# Designing a minibinder for a diatom EF-1-gamma domain protein

The target is an EF-1-gamma C-terminal domain-containing protein from Bacillariophyta.

Target sequence: MAEEQPPEVKAEAREFMSNLVGSGPSPNDFNGGDGIDMAAWKATYASSAKDDALMEKFWSVYDPSSTSIWTMVYDEADSNENLDDTVEIVKEFMSKTESIKDHCFGVMHILGEGLEIEGLWVFNGEDPEELFGANEDTSWYSWSQIGPDATDLVKKAVTGFLAPTDGKLDGKAIRNTQAFC

Starting binder: GIVFKSPEEFIEFFRQDLDEEQKEAAKAFVKENPMFLQKAKQLLNILFDPEEAKKLRRKINEAVH

A model of the two together, with the target as the first chain:
């Protein structure tokens, strides 16, 4: 049986949604510059150990006035039956993004026995709208922005996706990793 | 076509039984407004307990694909 929240929770939710809608840099702060040289960054990512030095390089090219960082979670993970099929879901996602490869970078992980899919994407743009137009599979995921300020909490979150330690993300074993390189 | 004025209106639309014409109209709207869909998904998680949010999210996802 569906349960709807009380009116005061709904009012708080509207305020929360208003804040999330404007969570990126204000229009006055976002300048629409060229962003990250994605070919160069992807080459660095692909050829480097996934460690603190890689992350220092990432932050050296990150600029919240021209790029944005988003996380995404696959909505239907409880329908995932085995690792191989789940790997194909991620491969197909990556393949549908090729038309905008110069504008974004992403890493997606398959996690734990639940075969959950979680990813982090970096866009040369204020939001991922260009990717949503290019890749129809994006609507199967729930997306959230982090940042734009590269606070210690944001840096820790990005490090967890790009340079995870002990083969884990959020306490779950990483079963597979694919990068959009 | 259909135009939703708020994420709340979108969610209420999906709480009713929908025919195929209604589903196609919602699909067309989402295709033109992909960020709106993400706002609605965030609101689902706030307004409903996890089980109901999951059911509505699946219903939305199946209709807009």
């Amino acid at each position: 049986m569906a349960e709807e929240q009380p009116p005061e929770v709904k009012a708080e939710a509207r305020e929360f949604m208003s804040n999330l809608v404007g969570s990126g840099p204000s229009p006055n702060d976002f300048n629409g510059g060229d962003g990250i040289d994605m070919a160069a960054w992807k080459a660095t990512y692909a050829s480097s150990a996934k460690d603190d030095a890689l992350m220092e390089k990432f932050w050296s090219v990150y600029d919240p006035s021209s790029t944005s960082i988003w996380t995404m979670v696959y909505d239907e993970a409880d329908s995932n039956e085995n690792l191989d099929d789940t790997v194909e879901i991620v491969k197909e996602f990556m393949s549908k993004t090729e038309s905008i490869k110069d504008h974004c970078f992403g890493v997606m992980h398959i996690l734990g026995e639940g075969l959950e899919i979680e990813g982090l994407w970096v866009f040369n743009g204020e939001d991922p709208e260009e990717l949503f137009g290019a890749n129809e599979d994006t609507s199967w995921y729930s997306w959230s922005q982090i940042g734009p300020d590269a606070t210690d909490l944001v840096k820790k979150a990005v490090t967890g996706f790009l340079a995870p330690t002990d083969g884990k993300l959020d306490g779950k074993a990483i079963r597979n990793t694919q990068a959009f390189c | 076509g259909i135009v939703f004025k708020s994420p709340e209106e979108f969610i209420e639309f999906f709480r009713q039984d929908l025919d195929e014409e209604q589903k196609e109209a919602a699909k067309a709207f989402v295709k033109e407004n992909p960020m709106f869909l993400q706002k609605a998904k965030q609101l689902l998680n706030i307004l409903f307990d996890p089980e109901e949010a999951k059911k509505l999210r699946r219903k939305i996802n199946e209709a807009v694909h």

Every structure and outcome here is computed; no binding has been measured.

## Helix 3 and the binder's loops

Round 1. Binder D17 has no steady target contact, and A40 only grazes the target's M17. Would D17E/A40V be a stronger or a weaker candidate for binding?

Prediction: Stronger, it seems, and it becomes the running best. Neither new residue holds a contact, though binder H65 gains a hydrogen bond to the backbone of target S139. Any benefit is probably indirect, and neither change can be singled out.

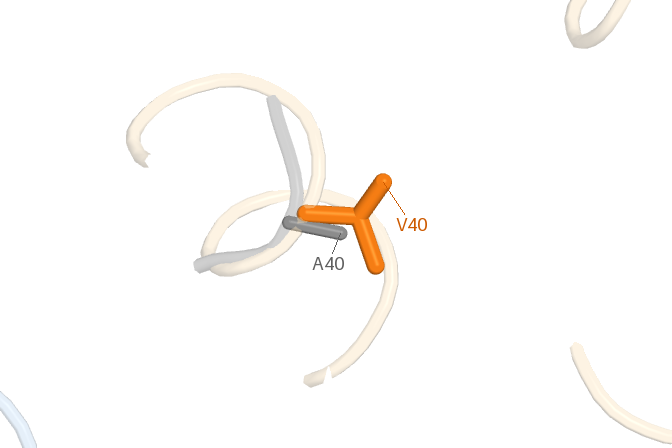
A40V, with no target residue near enough to draw; close-ups show old side chains in gray, new ones in orange and target residues in blue. In every panel, a dashed line is a polar contact in that particular model; the text goes by what most predictions agree on, which may be fewer bonds.

Round 2. Binder L47 packs against target K10 and hydrogen-bonds to Q5 through its backbone. H65 hydrogen-bonds to target S139 and rests against S139 and W140. What is L47N/H65R likely to do to binding?

Prediction: Likely nothing, so the running best stands. N47 only brushes K10, and R65 keeps just the W140 contact. The binder shifts and its Q38 meets target W70, which may offset the losses.

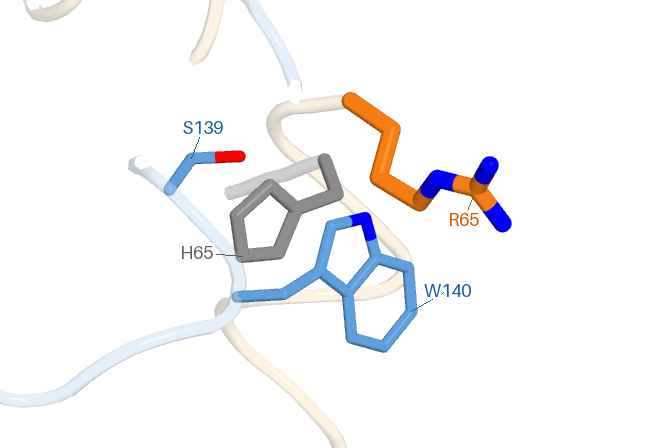
H65R beside target S139 and W140.

Round 3. Binder K41 forms a salt bridge with target D75, hydrogen-bonds to the backbone of S139 and Y141, and lies against S142. L47 still touches Q5 and K10. Pick the word for K41D/L47I binding: stronger or weaker?

Prediction: Far weaker. No reliable bound arrangement emerges. Aspartate would face D75 with a like charge and could not donate lysine's hydrogen bonds, making K41D the likelier cause, though it is not tested alone.

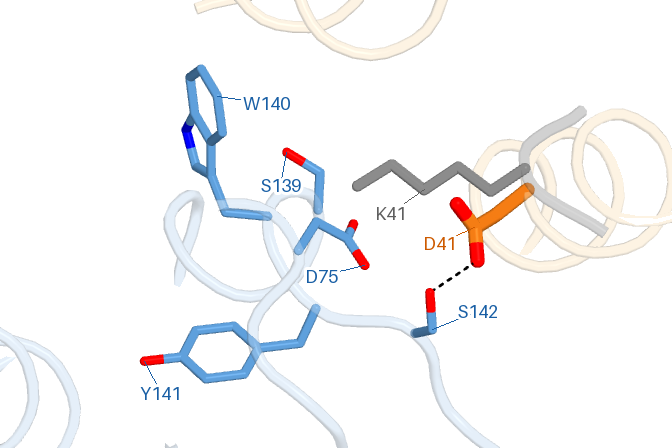
K41D with target D75, S139, W140, Y141 and S142.

Round 4. Binder loop residues F48 and D49 lightly touch target E3 and Q5. Would F48A/D49T make a stronger or a weaker candidate?

Prediction: Much weaker, it seems. Neither replacement holds a contact, and nearby binder I46 and E52 lose target A13 and A2. Perhaps the original loop positions its neighbours.

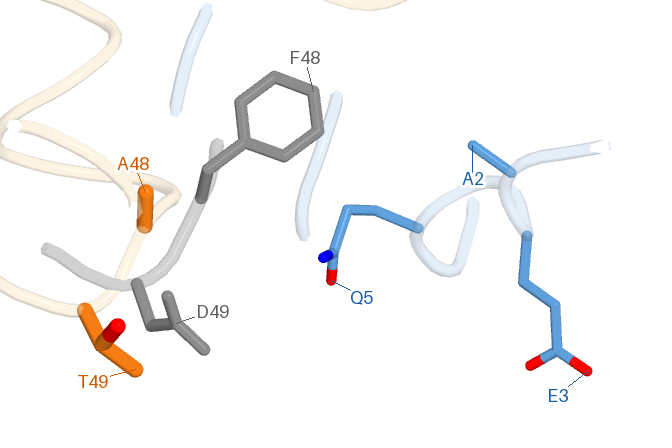
F48A/D49T near target A2, E3 and Q5.

## Helices 1 and 4

Round 5. Binder E8 lies against target R14 and forms a salt bridge with it. What is E8F likely to do to binding?

Prediction: Likely diminish it. F8 packs against A13 and R14 but cannot pair charges, and binder H65 loses its bond to the S139 backbone. A ring seems a poor substitute for an acid beside this arginine.

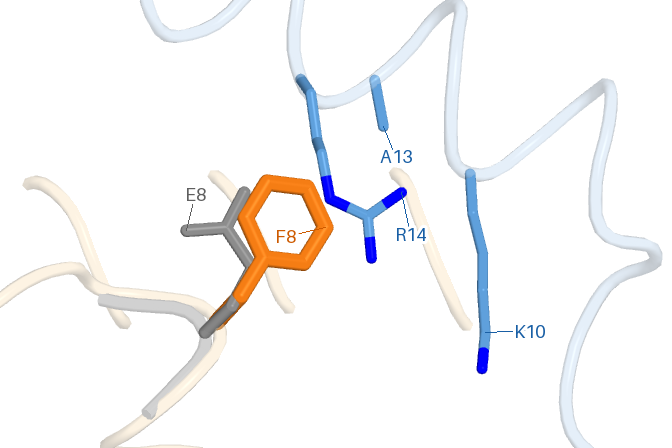
E8F with target K10, A13 and R14.

Round 6. Binder P7 has no lasting contact, while K54 forms a salt bridge with target D78. Is P7M/K54R binding stronger or weaker?

Prediction: Far weaker. Neither new residue engages the target, and binder N61 loses its hydrogen bond to target E76. Arginine keeps the charge but may not suit the geometry at D78; removing the proline could also disturb helix 1.

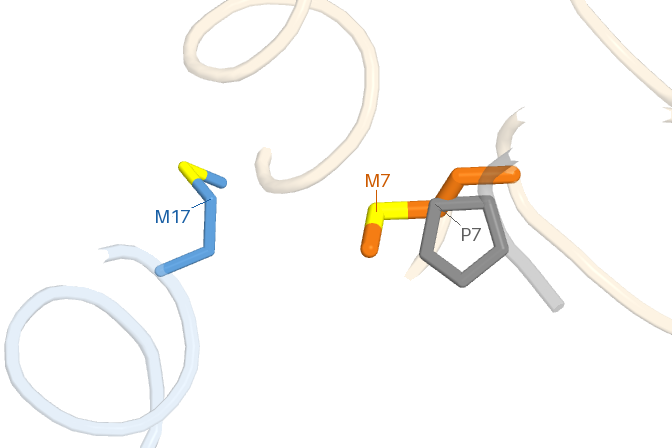
P7M near target M17.

Round 7. Binder R15 forms a salt bridge with target E4 and hydrogen-bonds to the backbone of A2. Would R15V be a stronger or a weaker candidate?

Prediction: Neither; it seems equivalent, and the running best stays. V15 gives up both contacts, while binder L47 picks up target V9. Bonds to the target's probably mobile N-terminus may be worth little.

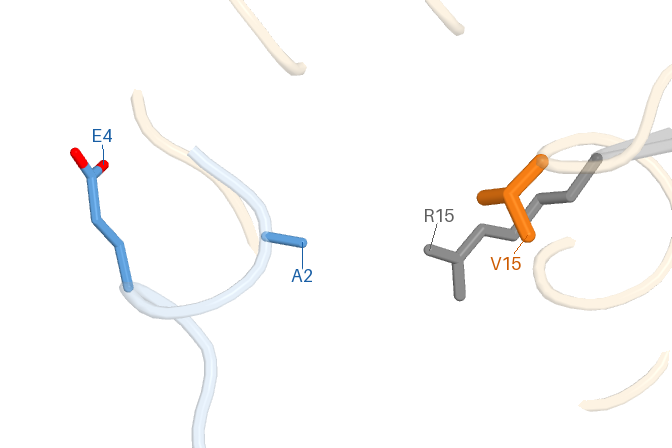
R15V with target A2 and E4.

## The binder's C-terminus and the loop before helix 4

Round 8. Binder H65 hydrogen-bonds to the side chain and backbone of target S139, and packs against S139 and W140. What is H65M likely to do to binding?

Prediction: Likely diminish it greatly. M65 keeps the packing without the hydrogen bonds, and the bond from binder N61 to target E76 goes. Arginine also dropped the S139 bonds in round 2, so polarity or preserving N61's bond may matter more.

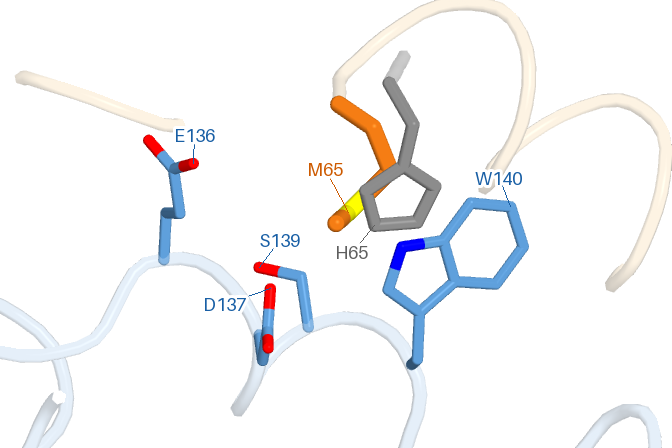
H65M with target E136, D137, S139 and W140.

Round 9. Binder D49 makes only glancing contact with target E3 and Q5. Which word fits D49E binding: stronger or weaker?

Prediction: Stronger, and D49E joins the running best. E49 has no steady target contact, so the contacts do not explain the gain.

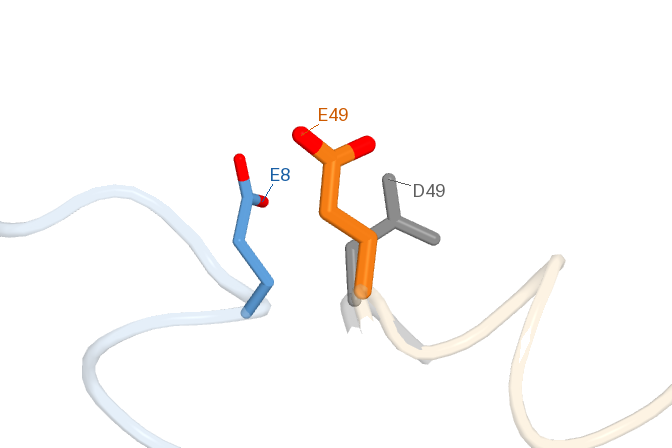
D49E near target E8, with the old binder overlaid on the new pose.

## Around the target's D75 and residues 139–144

Round 10. Binder R57, on helix 4, lies against target D75. Would R57Q be a stronger or a weaker candidate?

Prediction: Much weaker, it seems. Q57 still packs there and even hydrogen-bonds to D75. The likely cost is losing a positive charge near the target's acidic D75, E76 and D78.

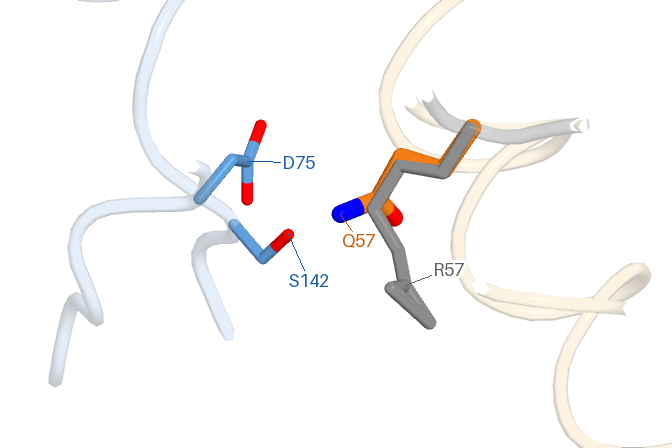
R57Q with target D75 and S142, the old binder overlaid on the new pose.

Round 11. Binder Q42 skims target W143 and S144, and P50 has no steady contact. What is Q42N/P50L likely to do to binding?

Prediction: Likely diminish it sharply. N42 hydrogen-bonds to the W143 backbone, and L50 stays clear of the target. The contacts do not account for this; possibly proline helps set the start of helix 4.

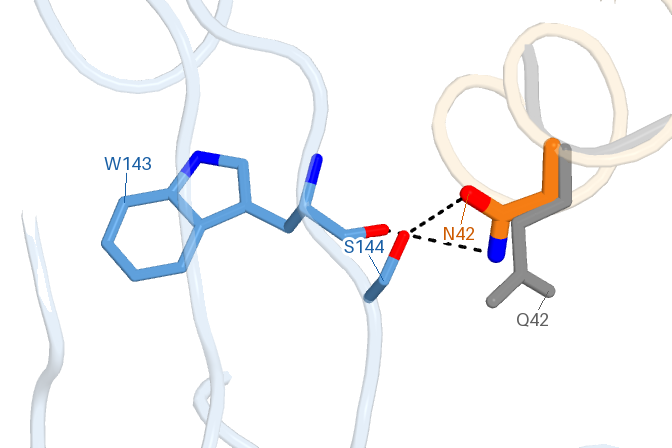
Q42N with target W143 and S144, the old binder overlaid on the new pose.

Round 12. Binder L37 packs against target S139, while H65 hydrogen-bonds to S139 and touches both it and W140. Choose a word for L37K/H65Y binding: stronger or weaker?

Prediction: Far weaker. K37 still touches S139, but Y65 leaves it, packing against target E136 and W140 and hydrogen-bonding to D137. Binder N61 again loses E76. The larger ring may unsettle helix 4, though lysine could share the blame.

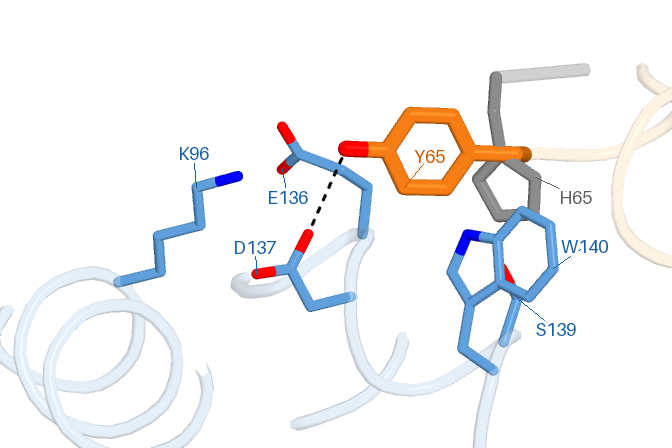
H65Y with target K96, E136, D137, S139 and W140.

Round 13. Binder P34 grazes target E129 and F132, and Q42 grazes W143 and S144. Would P34W/Q42T be a stronger or a weaker candidate?

Prediction: Much weaker, it seems. W34 packs against target F132 and T42 against M17, yet binder M35 trades target E129 for W70, and N61 loses E76. The new packing may come at the expense of the overall fit.

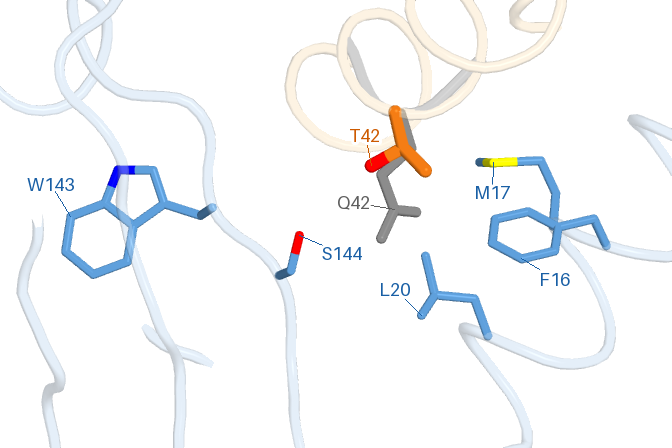
Q42T with target F16, M17, L20, W143 and S144, the old binder overlaid on the new pose.

Round 14. Binder R57 rests against target D75, and H65 against S139 and W140, with a hydrogen bond to S139. What is R57N/H65Y likely to do to binding?

Prediction: Likely diminish it greatly. N57 hydrogen-bonds to D75, Y65 again reaches target E136 and D137, and N61's bond to E76 disappears. Both the missing charge and the bulkier ring may contribute.

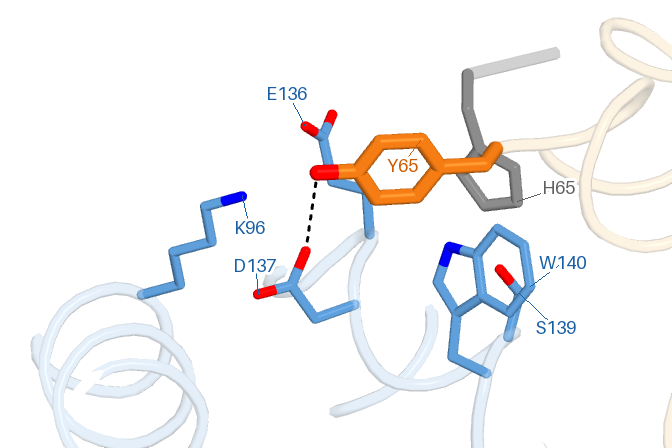
H65Y among target K96, E136, D137, S139 and W140.

## The interface edges and helix 4

Round 15. Neither binder K5 nor V64 holds a target contact. Pick the word for K5E/V64I binding: stronger or weaker?

Prediction: Stronger, and both changes enter the running best. E5 makes no steady contact, I64 just reaches target S139, and binder R15 nears the like-charged target K10. These contacts leave the gain, and each change's share, unexplained.

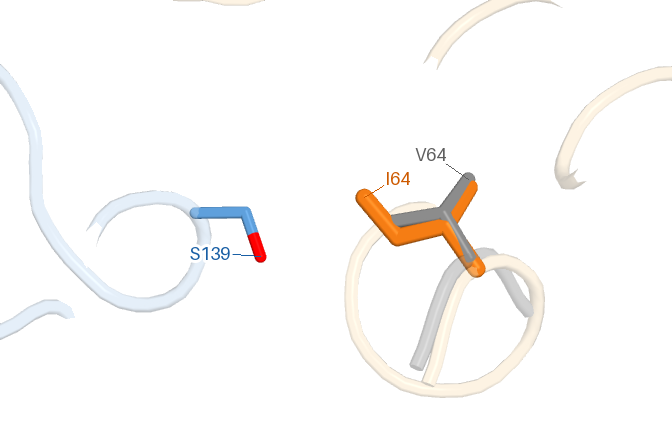
V64I beside target S139, with the old binder overlaid on the new pose.

Round 16. Binder K55 has no steady contact, while R57 now both packs against target D75 and forms a salt bridge with it. Would K55D/R57N be a stronger or a weaker candidate?

Prediction: Much weaker, it seems. D55 stays clear, N57 offers D75 only a hydrogen bond, and N61 loses E76. Both changes make helix 4 less positive, which probably suits the acidic patch poorly, as round 10 suggests.

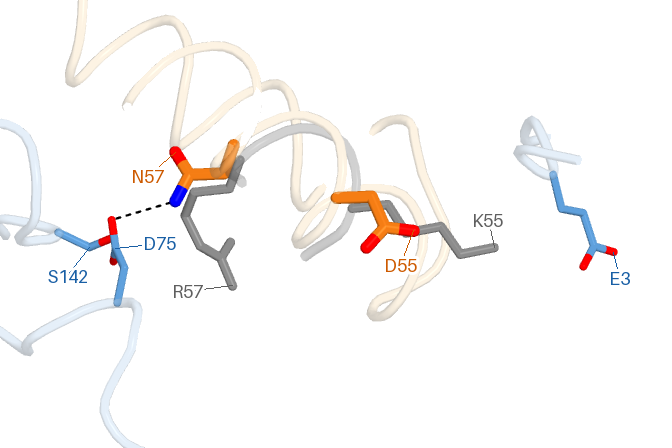
K55D/R57N with target E3, D75 and S142.

Round 17. Binder L47 packs against target K10 and A13 and shares a backbone hydrogen bond with Q5. E49 brushes target A2, E3 and Q5. What is L47H/E49S likely to do to binding?

Prediction: Likely nothing, so the running best is kept. H47 only skims target E3, and S49 holds no contact. The binder shifts, breaking the salt bridges from its E8 and R15. As in round 2, this edge appears to tolerate rearrangement.

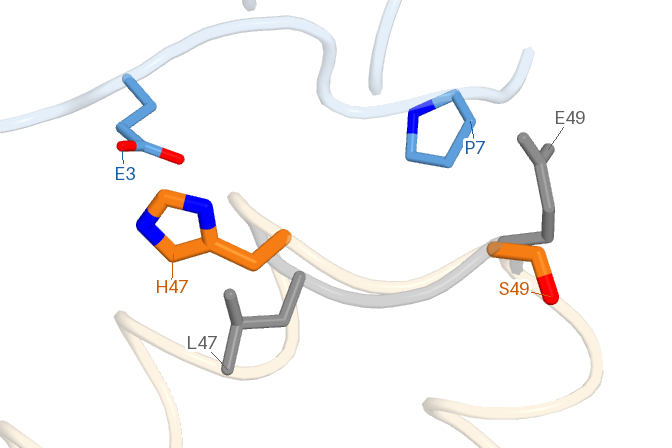
L47H/E49S near target E3 and P7, with the old binder overlaid on the new pose.

## What this target wants

The overall best carries K5E/D17E/A40V/D49E/V64I. It is predicted to bind far better than the start, with a confidently modelled interface, although none of these changes makes a substantial contact.

Final binder: GIVFESPEEFIEFFRQELDEEQKEAAKAFVKENPMFLQKVKQLLNILFEPEEAKKLRRKINEAIH

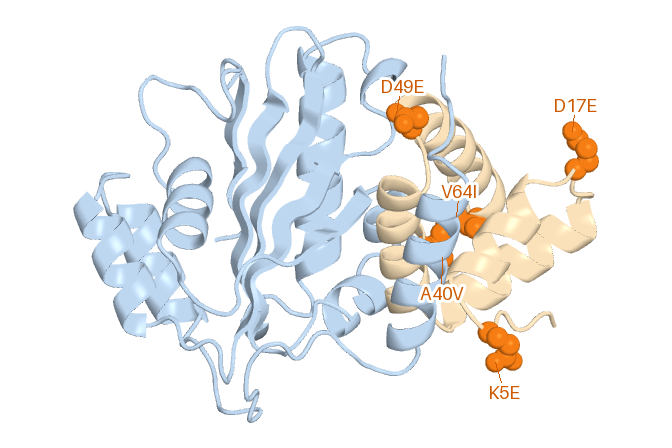
The final complex, with the target pale blue, the binder pale orange and the changed side chains as orange spheres.

Above all, the predictions favor positive side chains facing the target's D75, E76 and D78: binder K41, K54, R57 and R58. The clearest case is R57, where a neutral hydrogen-bonding amide falls well short. They also favor H65 at target S139 and W140, with N61 bonded to D75 and E76; many much poorer designs lose that E76 bond.

Helix 3 supplies the modelled packing, with binder P34, M35 and Q38 around target F132, L37 on S139, and L43 and I46 on M17 and A13. These roles are not tested singly. At binder position 8, glutamate is favored over phenylalanine beside target R14, and at 49, glutamate over aspartate. Positions 15 and 47 look more forgiving.

The predictions argue against neutralizing R57 or placing methionine at 65. On the evidence of paired changes only, they also discourage an acid at 41, tyrosine at 65, and replacing binder F48, Q42, K54 or the prolines at 7, 34 and 50.